# A nanobody on the helices of UPF0122 protein HEPPS_02230

The starting design is a 118-residue nanobody that rests its CDRs and part of its framework against a largely helical surface of UPF0122 protein HEPPS_02230, from Candidatus Hepatoplasma crinochetorum. Every structure and effect on binding here comes from computation, not experiment.

Target: MNIKKINKLSKLTKYFDLYKLLLTEKQQQLFELYYFKDYSLTEIASFHNVSRTSVYDILKTAERNLVDLENKLKLNEINEELIKLIDKIEDKKLRDDFFNLLKKY

Starting design: QVQLVESGGGLVQPGGSLRLSCVDSRSISDYRFSNWYRQAPGKERELVAALLSDGSTAYADSVKGRFTISRDNAKNTVYLQMRDLKPEDTAVYYCNLQKRGEFWLNPWGQGTQVTVSS

Folding the sequences together gives this model.
Amino acid sequence: MNIKKINKLSKLTKYFDLYKLLLTEKQQQLFELYYFKDYSLTEIASFHNVSRTSVYDILKTAERNLVDLENKLKLNEINEELIKLIDKIEDKKLRDDFFNLLKKY
Amino acid sequence: QVQLVESGGGLVQPGGSLRLSCVDSRSISDYRFSNWYRQAPGKERELVAALLSDGSTAYADSVKGRFTISRDNAKNTVYLQMRDLKPEDTAVYYCNLQKRGEFWLNPWGQGTQVTVSS
Repeated sequence: MNIKKINKLSKLTKYFDLYKLLLTEKQQQLFELYYFKDYSLTEIASFHNVSRTSVYDILKTAERNLVDLENKLKLNEINEELIKLIDKIEDKKLRDDFFNLLKKY
Repeated sequence: QVQLVESGGGLVQPGGSLRLSCVDSRSISDYRFSNWYRQAPGKERELVAALLSDGSTAYADSVKGRFTISRDNAKNTVYLQMRDLKPEDTAVYYCNLQKRGEFWLNPWGQGTQVTVSS
């Protein structure tokens, strides 16, 4: 269990939750199996009747796409900044209104 | 409503112990990652401990063997037990609890200060 791997997992899964619908269906499926269901590349390859190398390449492309999407769209960065500003609001009702608005989307 | 509250920090002598707590009022148990970070003055925030939903843990090399992360689902609380504290552990400690599907509601709290000094 490597802390650097956990950092990568935490980042990529957060980006996936934000951007998964902008990935191909295959990328979404393989990402889910590998990062959320903890299947090996070999197991995923068997499920889909493809090579282990093909699964690896699809996952690496998905990872790159997620990082590129955040670099361009900044949704994670924007969310973190919005929460900081909302936390500074003294009026509890207004603060709750902003959190509820974020919750809708 | 959506609030992470870290607590348990303080001033402690080298070799001492502290237990940090992190409470999230909105959730019960479905966190995929329960992470503790720290940030010392002039340094980047670093991940020091992680607890995954399957119970596995990971620690930064600098704290391995001294820190223990755990979770009490009944209290919706994540703990960081720190032992044999060193001046190098002085930092603001933050928790970050990542639940799948709530990407807009994953805030950072204010953190809790840990100071290790004689």

Numbering is sequential along each chain, with no antibody scheme applied. The binder's Phe33, Leu47, Ala50 and Leu52 gather around target Ile6. In CDR3, Gln98 hydrogen-bonds to target Ser10 and Thr13, Arg100 forms salt bridges with target Asp17 and Glu32, and Trp104 and Leu105 reach the target's C-terminal region. This design is the first incumbent, the best so far, on which each trial builds.

## Trial 1: Arg32→Asn, Asn35→His, Gly101→Arg, Phe103→Trp

Binder Arg32 hydrogen-bonds to the target's Tyr35 backbone and lies against its Phe36, while Asn35 grazes target Ser10. Gly101 bonds through its backbone to target Asp17, and Phe103 covers target Asp17 and Leu18. With these substitutions, predicted binding deteriorates versus the incumbent. No reliable pose emerges, so contacts cannot explain the loss.

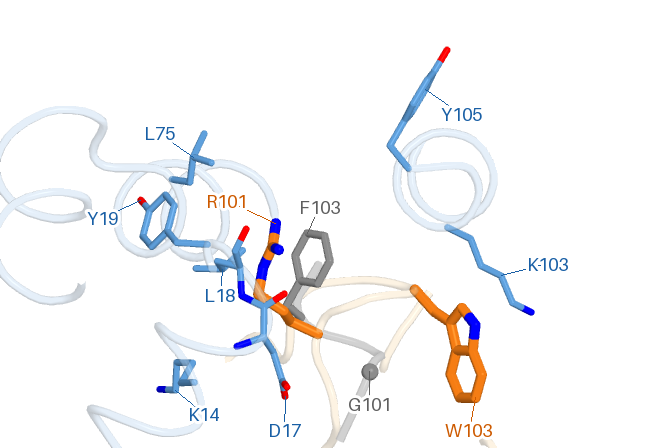
Phe103→Trp and Gly101→Arg, laid onto the earlier pose near target Asp17 and Leu18, with old side chains gray, new ones orange and target residues blue. Here and below, any dashes link polar atoms that lie close in one sampled model; only those that persist from model to model count as bonds in the text.

## Trial 2: Phe33→His, Tyr59→Gly, Arg100→Lys, Gly101→Arg

Binder Phe33 sits on target Ile6, Leu9 and Ser10, Tyr59 brushes target Ile3, and Arg100 and Gly101 both hold target Asp17. The binder bearing these substitutions is predicted to engage less tightly than the incumbent. Its placement is uncertain, though histidine may suit that hydrophobic patch less well.

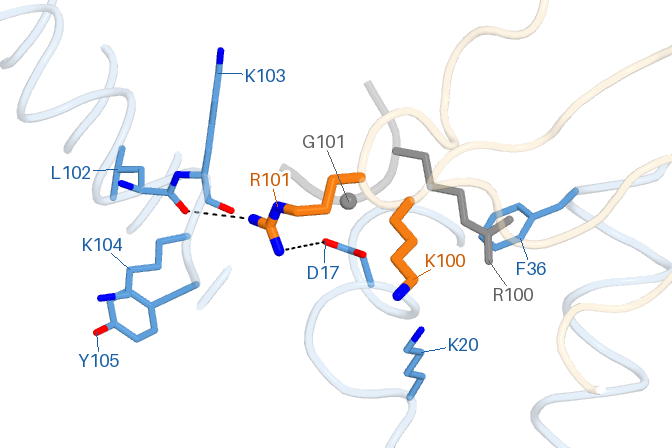
Gly101→Arg and Arg100→Lys, with target Asp17, Lys20 and Phe36.

## Trial 3: Arg32→Phe, Phe33→Trp, Tyr59→Thr, Pro107→Ile

Binder Arg32 and Phe33 meet target Phe36 and the Ile6 patch, respectively; Tyr59 and Pro107 only skim target Ile3 and Ile83. Carrying these substitutions, the binder is expected to bind worse than the incumbent. Tryptophan might crowd the patch, but without a dependable pose that is conjecture.

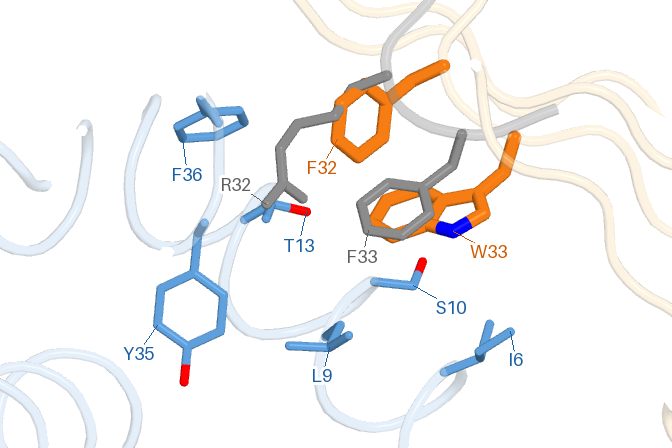
Phe33→Trp and Arg32→Phe, with target Ile6, Leu9 and Phe36.

## Trial 4: Ala58→Leu, Phe103→Ile, Trp104→Val, Pro107→Leu

Binder Ala58 touches target Ile3, Phe103 covers target Asp17 and Leu18, and Pro107 grazes target Ile83. Trp104 nestles among target Leu75, Asn79, Leu102 and Tyr105. Modelled binding after these substitutions is weaker. The complex is too poorly defined to assign a cause.

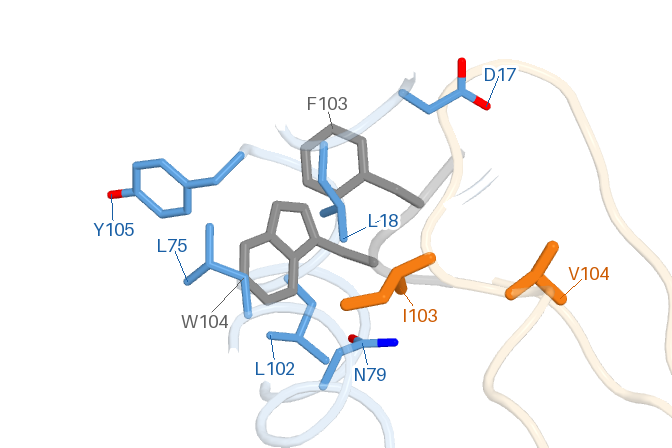
Trp104→Val and Phe103→Ile on the earlier pose, with target Leu18, Asn79 and Leu102.

## Trial 5: Leu52→Val, Ala58→Lys, Arg100→His

Binder Leu52 and Ala58 contact target Ile6 and Ile3, respectively, and Arg100 bridges target Asp17 and Glu32. These substitutions make for a worse predicted binder. There is no trustworthy pose, but a shorter, mostly neutral histidine would probably fail to keep the salt bridges.

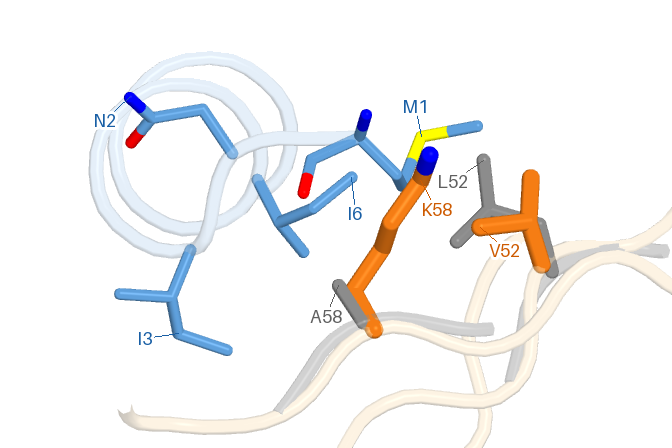
Ala58→Lys and Leu52→Val on the earlier pose, with target Ile3 and Ile6.

## Trial 6: Arg32→Leu, Phe33→His, Phe103→Thr

The outgoing side chains lie against target Phe36, the Ile6 patch and Leu18, respectively. Computed binding afterward is worse than the incumbent's, so the starting design stays. The variant cannot be placed reliably; trading phenylalanines for more polar residues may cost hydrophobic burial.

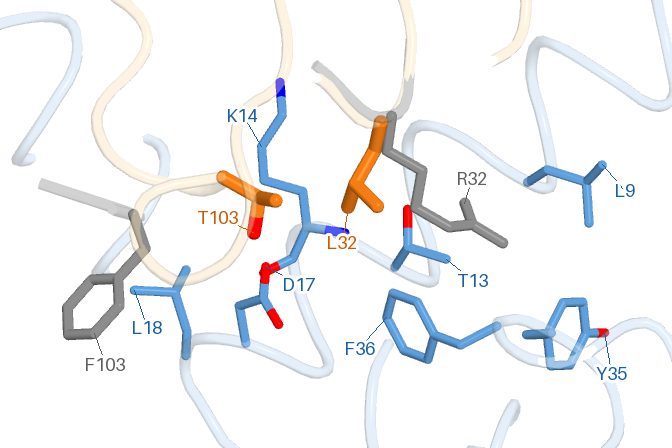
Phe103→Thr and Arg32→Leu on the earlier pose, with target Leu18, Tyr35 and Phe36.

## Trial 7: Tyr31→Ala, Arg32→Leu, Asn106→Thr

Binder Tyr31 has no persistent target contact, Arg32 engages the target's Tyr35 backbone and Phe36, and Asn106 brushes target Asn79. Predicted binding improves over the incumbent, and all three substitutions carry forward.

Leu32 gives up the hydrogen bond but stays against target Phe36, while Ala31 and Thr106 make no lasting contact. Gln98 gains packing against target Lys14, and Leu47 loses target Asn7. Leucine plausibly suits an aromatic neighbour, though no substitution is isolated. Its presence here suggests that trial 6 suffered from its other changes.

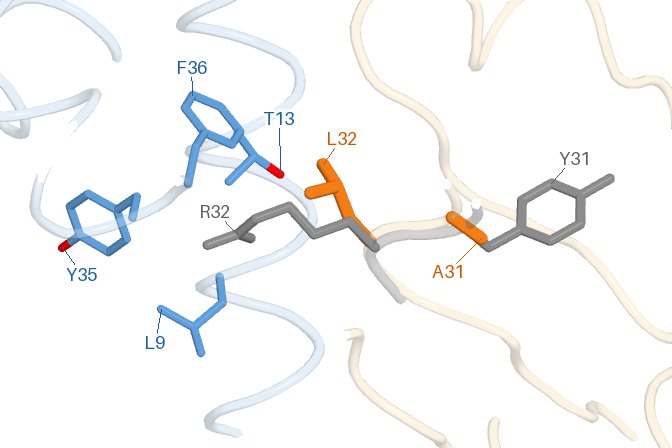
Arg32→Leu and Tyr31→Ala, with target Leu9, Thr13, Tyr35 and Phe36.

## Trial 8: Leu52→Arg, Ser53→Asn, Arg100→Tyr

In the new incumbent, Leu52 rests on target Met1 and Ile6, Ser53 grazes target Asp38, and Arg100 retains its salt bridges. The binder bearing these substitutions is predicted to engage less tightly.

Tyr100 keeps target Phe36 but loses Asp17 and Glu32. Arg52 trades target Ile6 for a hydrogen bond to the Phe36 backbone, and Asn53 sits free. Gln98 also loses its bond to the target's Ser10 backbone. Lost charge pairing and thinner packing probably both contribute.

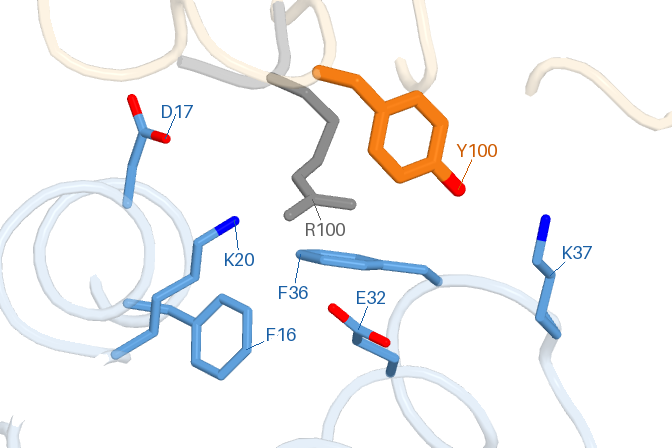
Arg100→Tyr, with target Asp17, Lys20, Glu32 and Phe36.

## Trial 9: Ala58→Val, Gln98→Asn

Binder Ala58 now sits against target Asn2 and Ile6. Gln98 hydrogen-bonds to target Ser10 and Thr13 and leans on Lys14. Predicted binding after these substitutions is far weaker, and no credible pose results. Asparagine may be too short for glutamine's bonds, or branched valine may crowd the target's N-terminus.

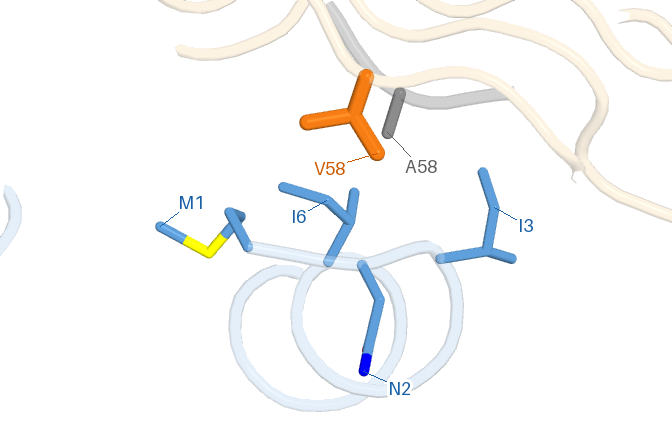
Ala58→Val, with target Met1, Asn2, Ile3 and Ile6.

## Trial 10: Gln98→Trp, Trp104→Tyr

Binder Gln98 holds the same polar network, while Trp104 lies against target Leu18, Asn79 and Ile83. This pair makes for a far worse predicted binder. The geometry is unresolved, but an indole cannot both donate and accept hydrogen bonds as glutamine's amide does, which may matter here.

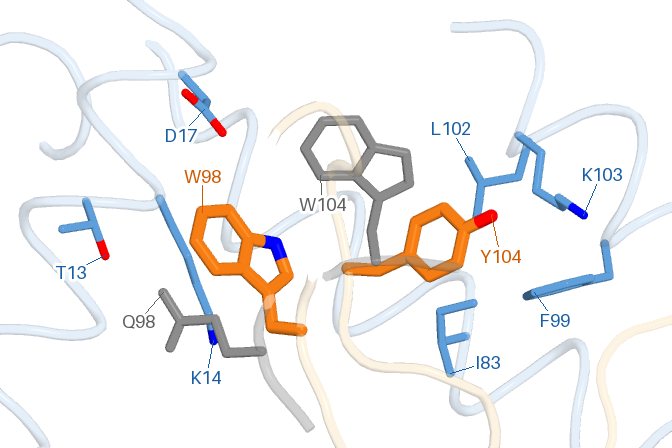
Trp104→Tyr and Gln98→Trp, with target Thr13, Lys14 and Ile83.

## Trial 11: Leu52→Phe, Arg100→Ile, Phe103→Trp

Binder Leu52 contacts target Met1 and Ile6, Arg100 pairs with target Asp17 and Glu32, and Phe103 covers target Lys14 and Leu18. Modelled binding afterward is far worse than the incumbent's. No clear pose forms. Isoleucine cannot make salt bridges, a likely cost, though the bulkier aromatics may contribute.

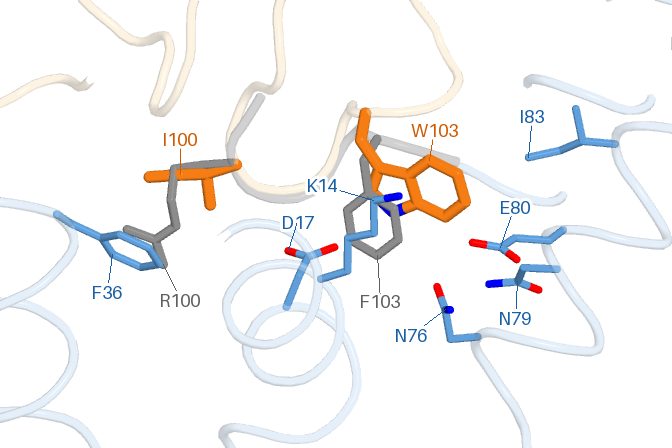
Phe103→Trp and Arg100→Ile, with target Lys14, Asp17, Phe36 and Asn79.

## Trial 12: Asp54→Asn, Ser56→Asn, Ala58→Gly, Phe103→Pro

Binder Asp54 lies near the similarly charged target Asp38, and Ser56 has no lasting contact. Ala58 meets target Asn2 and Ile6, and Phe103 meets target Lys14 and Leu18. Predicted binding improves over the incumbent, and all four substitutions carry forward.

Asn54 now rests against target Asp38. Asn56 and Gly58 just brush the target's N-terminal end, and Pro103 has no persistent partner. Relief of charge repulsion is an attractive explanation, since asparagine keeps aspartate's shape without its charge, but it is not tested alone.

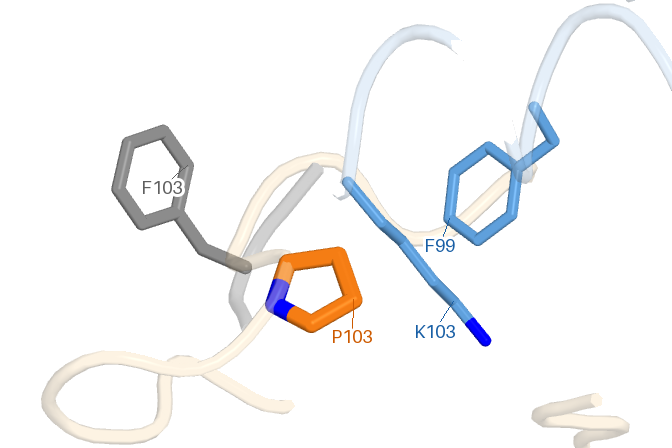
Phe103→Pro, with the old binder laid onto the new pose and target Phe99 and Lys103 drawn.

## Trial 13: Leu32→Phe, Phe33→Leu, Thr106→Ala

Binder Leu32 touches target Phe36, Phe33 covers target Ile6, Leu9 and Ser10, and Thr106 is unengaged. Carrying these substitutions, the binder is predicted to bind about like the incumbent, which stays.

Phe32 adds target Leu9 and Thr13, while Leu33 keeps only target Ser10 and Ala106 grazes target Ile83. Leu52 picks up target Leu9, and Asn54 loses its packing against target Asp38. Gains and losses appear to cancel.

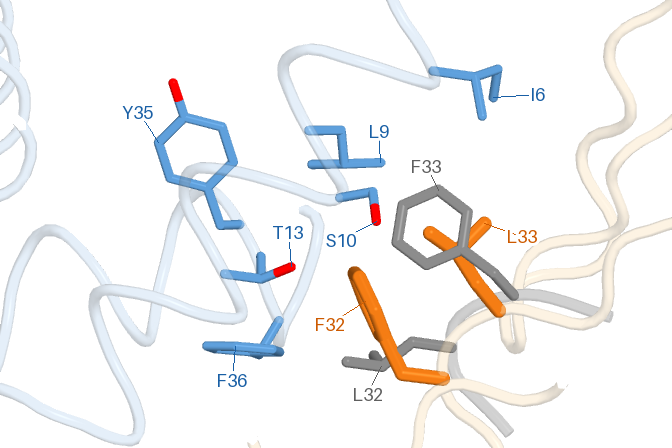
Leu32→Phe and Phe33→Leu, with target Ile6, Leu9, Ser10, Thr13 and Phe36.

## Trial 14: Gln98→Trp, Gly101→His

Binder Gln98 bonds to target Ser10 and Thr13, and the Gly101 backbone to target Asp17. The binder bearing this pair is expected to engage far less tightly than the incumbent.

His101 preserves the backbone bond. Trp98 lies against target Thr13 and Lys14 but makes none of glutamine's hydrogen bonds. That points to position 98, consistent with trials 9 and 10.

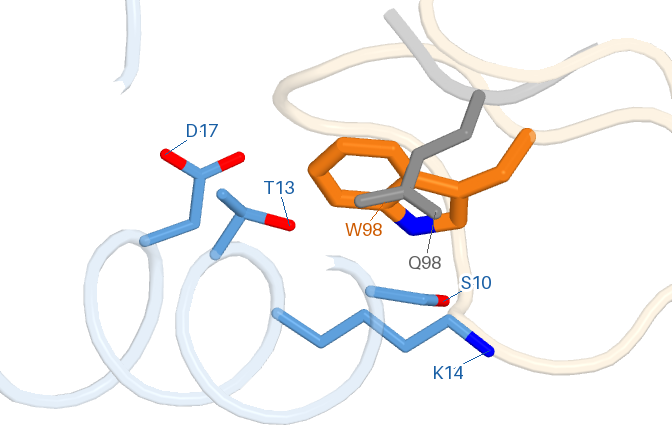
Gln98→Trp, with target Ser10, Thr13, Lys14 and Asp17.

## Trial 15: Lys99→Arg, Pro103→Phe, Thr106→Asn

Binder Lys99 skims target Asp17, while Pro103 and Thr106 lack stable contacts. Computed binding after these substitutions is about the same, and the incumbent stays.

Phe103 regains target Leu18, Arg99 and Asn106 behave like their predecessors, and binder Gln1 loses target Asp96. Restoring phenylalanine seems to cost little, suggesting that proline was not the main source of trial 12's gain.

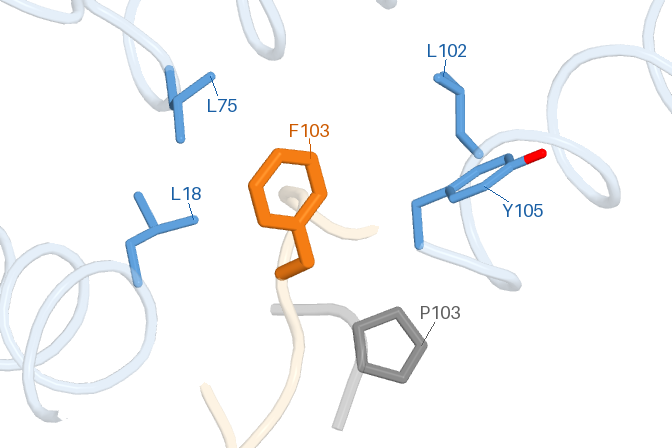
Pro103→Phe, with the old binder laid onto the new pose beside target Leu18, Leu75, Leu102 and Tyr105.

## Trial 16: Lys99→Arg, Trp104→Gly

Binder Lys99 grazes target Asp17, and Trp104 rests on target Leu18 and Asn79. Predicted binding after these substitutions is stronger, and both are kept.

Arg99 remains marginal, but the backbones of Gly104 and Pro103 now hydrogen-bond to target Asn76 and Asn79, respectively, and Pro107 settles against target Ile83. Removing the indole probably lets the loop bring its main chain closer. Arg99 also appeared in the neutral trial 15, so glycine is the likelier cause.

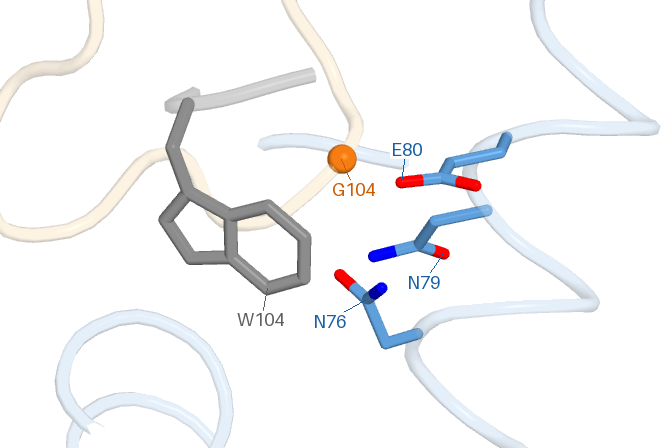
Trp104→Gly, with the old binder laid onto the new pose beside target Asn76, Asn79 and Glu80.

## The final design and what the target wants

The best design overall comes from trial 16 and carries Tyr31→Ala, Arg32→Leu, Asp54→Asn, Ser56→Asn, Ala58→Gly, Lys99→Arg, Phe103→Pro, Trp104→Gly and Asn106→Thr. It is predicted to bind far better than the start, with moderate confidence in the modelled interface.

Final design: QVQLVESGGGLVQPGGSLRLSCVDSRSISDALFSNWYRQAPGKERELVAALLSNGNTGYADSVKGRFTISRDNAKNTVYLQMRDLKPEDTAVYYCNLQRRGEPGLTPWGQGTQVTVSS

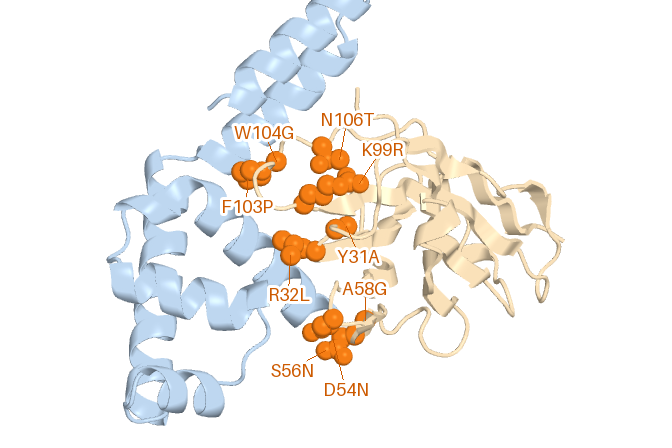
The whole final complex, target pale blue and binder pale orange, with side chains that differ from the start as orange spheres.

The predictions favor a polar centre in CDR3: glutamine at 98 to hydrogen-bond with target Ser10 and Thr13, arginine at 100 to pair with target Asp17 and Glu32, and glycine at 101, its backbone bonded to target Asp17. Every variant replacing one of these fares worse, markedly so at 98, although always alongside other substitutions.

Around that centre they favor hydrophobic cover, with binder Leu32 on target Phe36 and binder Phe33, Ala50 and Leu52 around target Ile6. Exchanging the residues at 32 and 33 appears tolerated. Binder Val2, Leu105 and Pro107 cover the target's C-terminal region around Ile83, Phe99 and Leu102, while binder Glu102 pairs with target Lys103.

They also lean toward a neutral amide at binder position 54, facing target Asp38, and glycine at 104, where backbone bonds appear to serve better than a large ring. The changes to avoid, on this evidence, are an acid facing target Asp38, anything larger than alanine at binder position 58, and above all trading the polar bonds of binder Gln98 or Arg100 for bulk.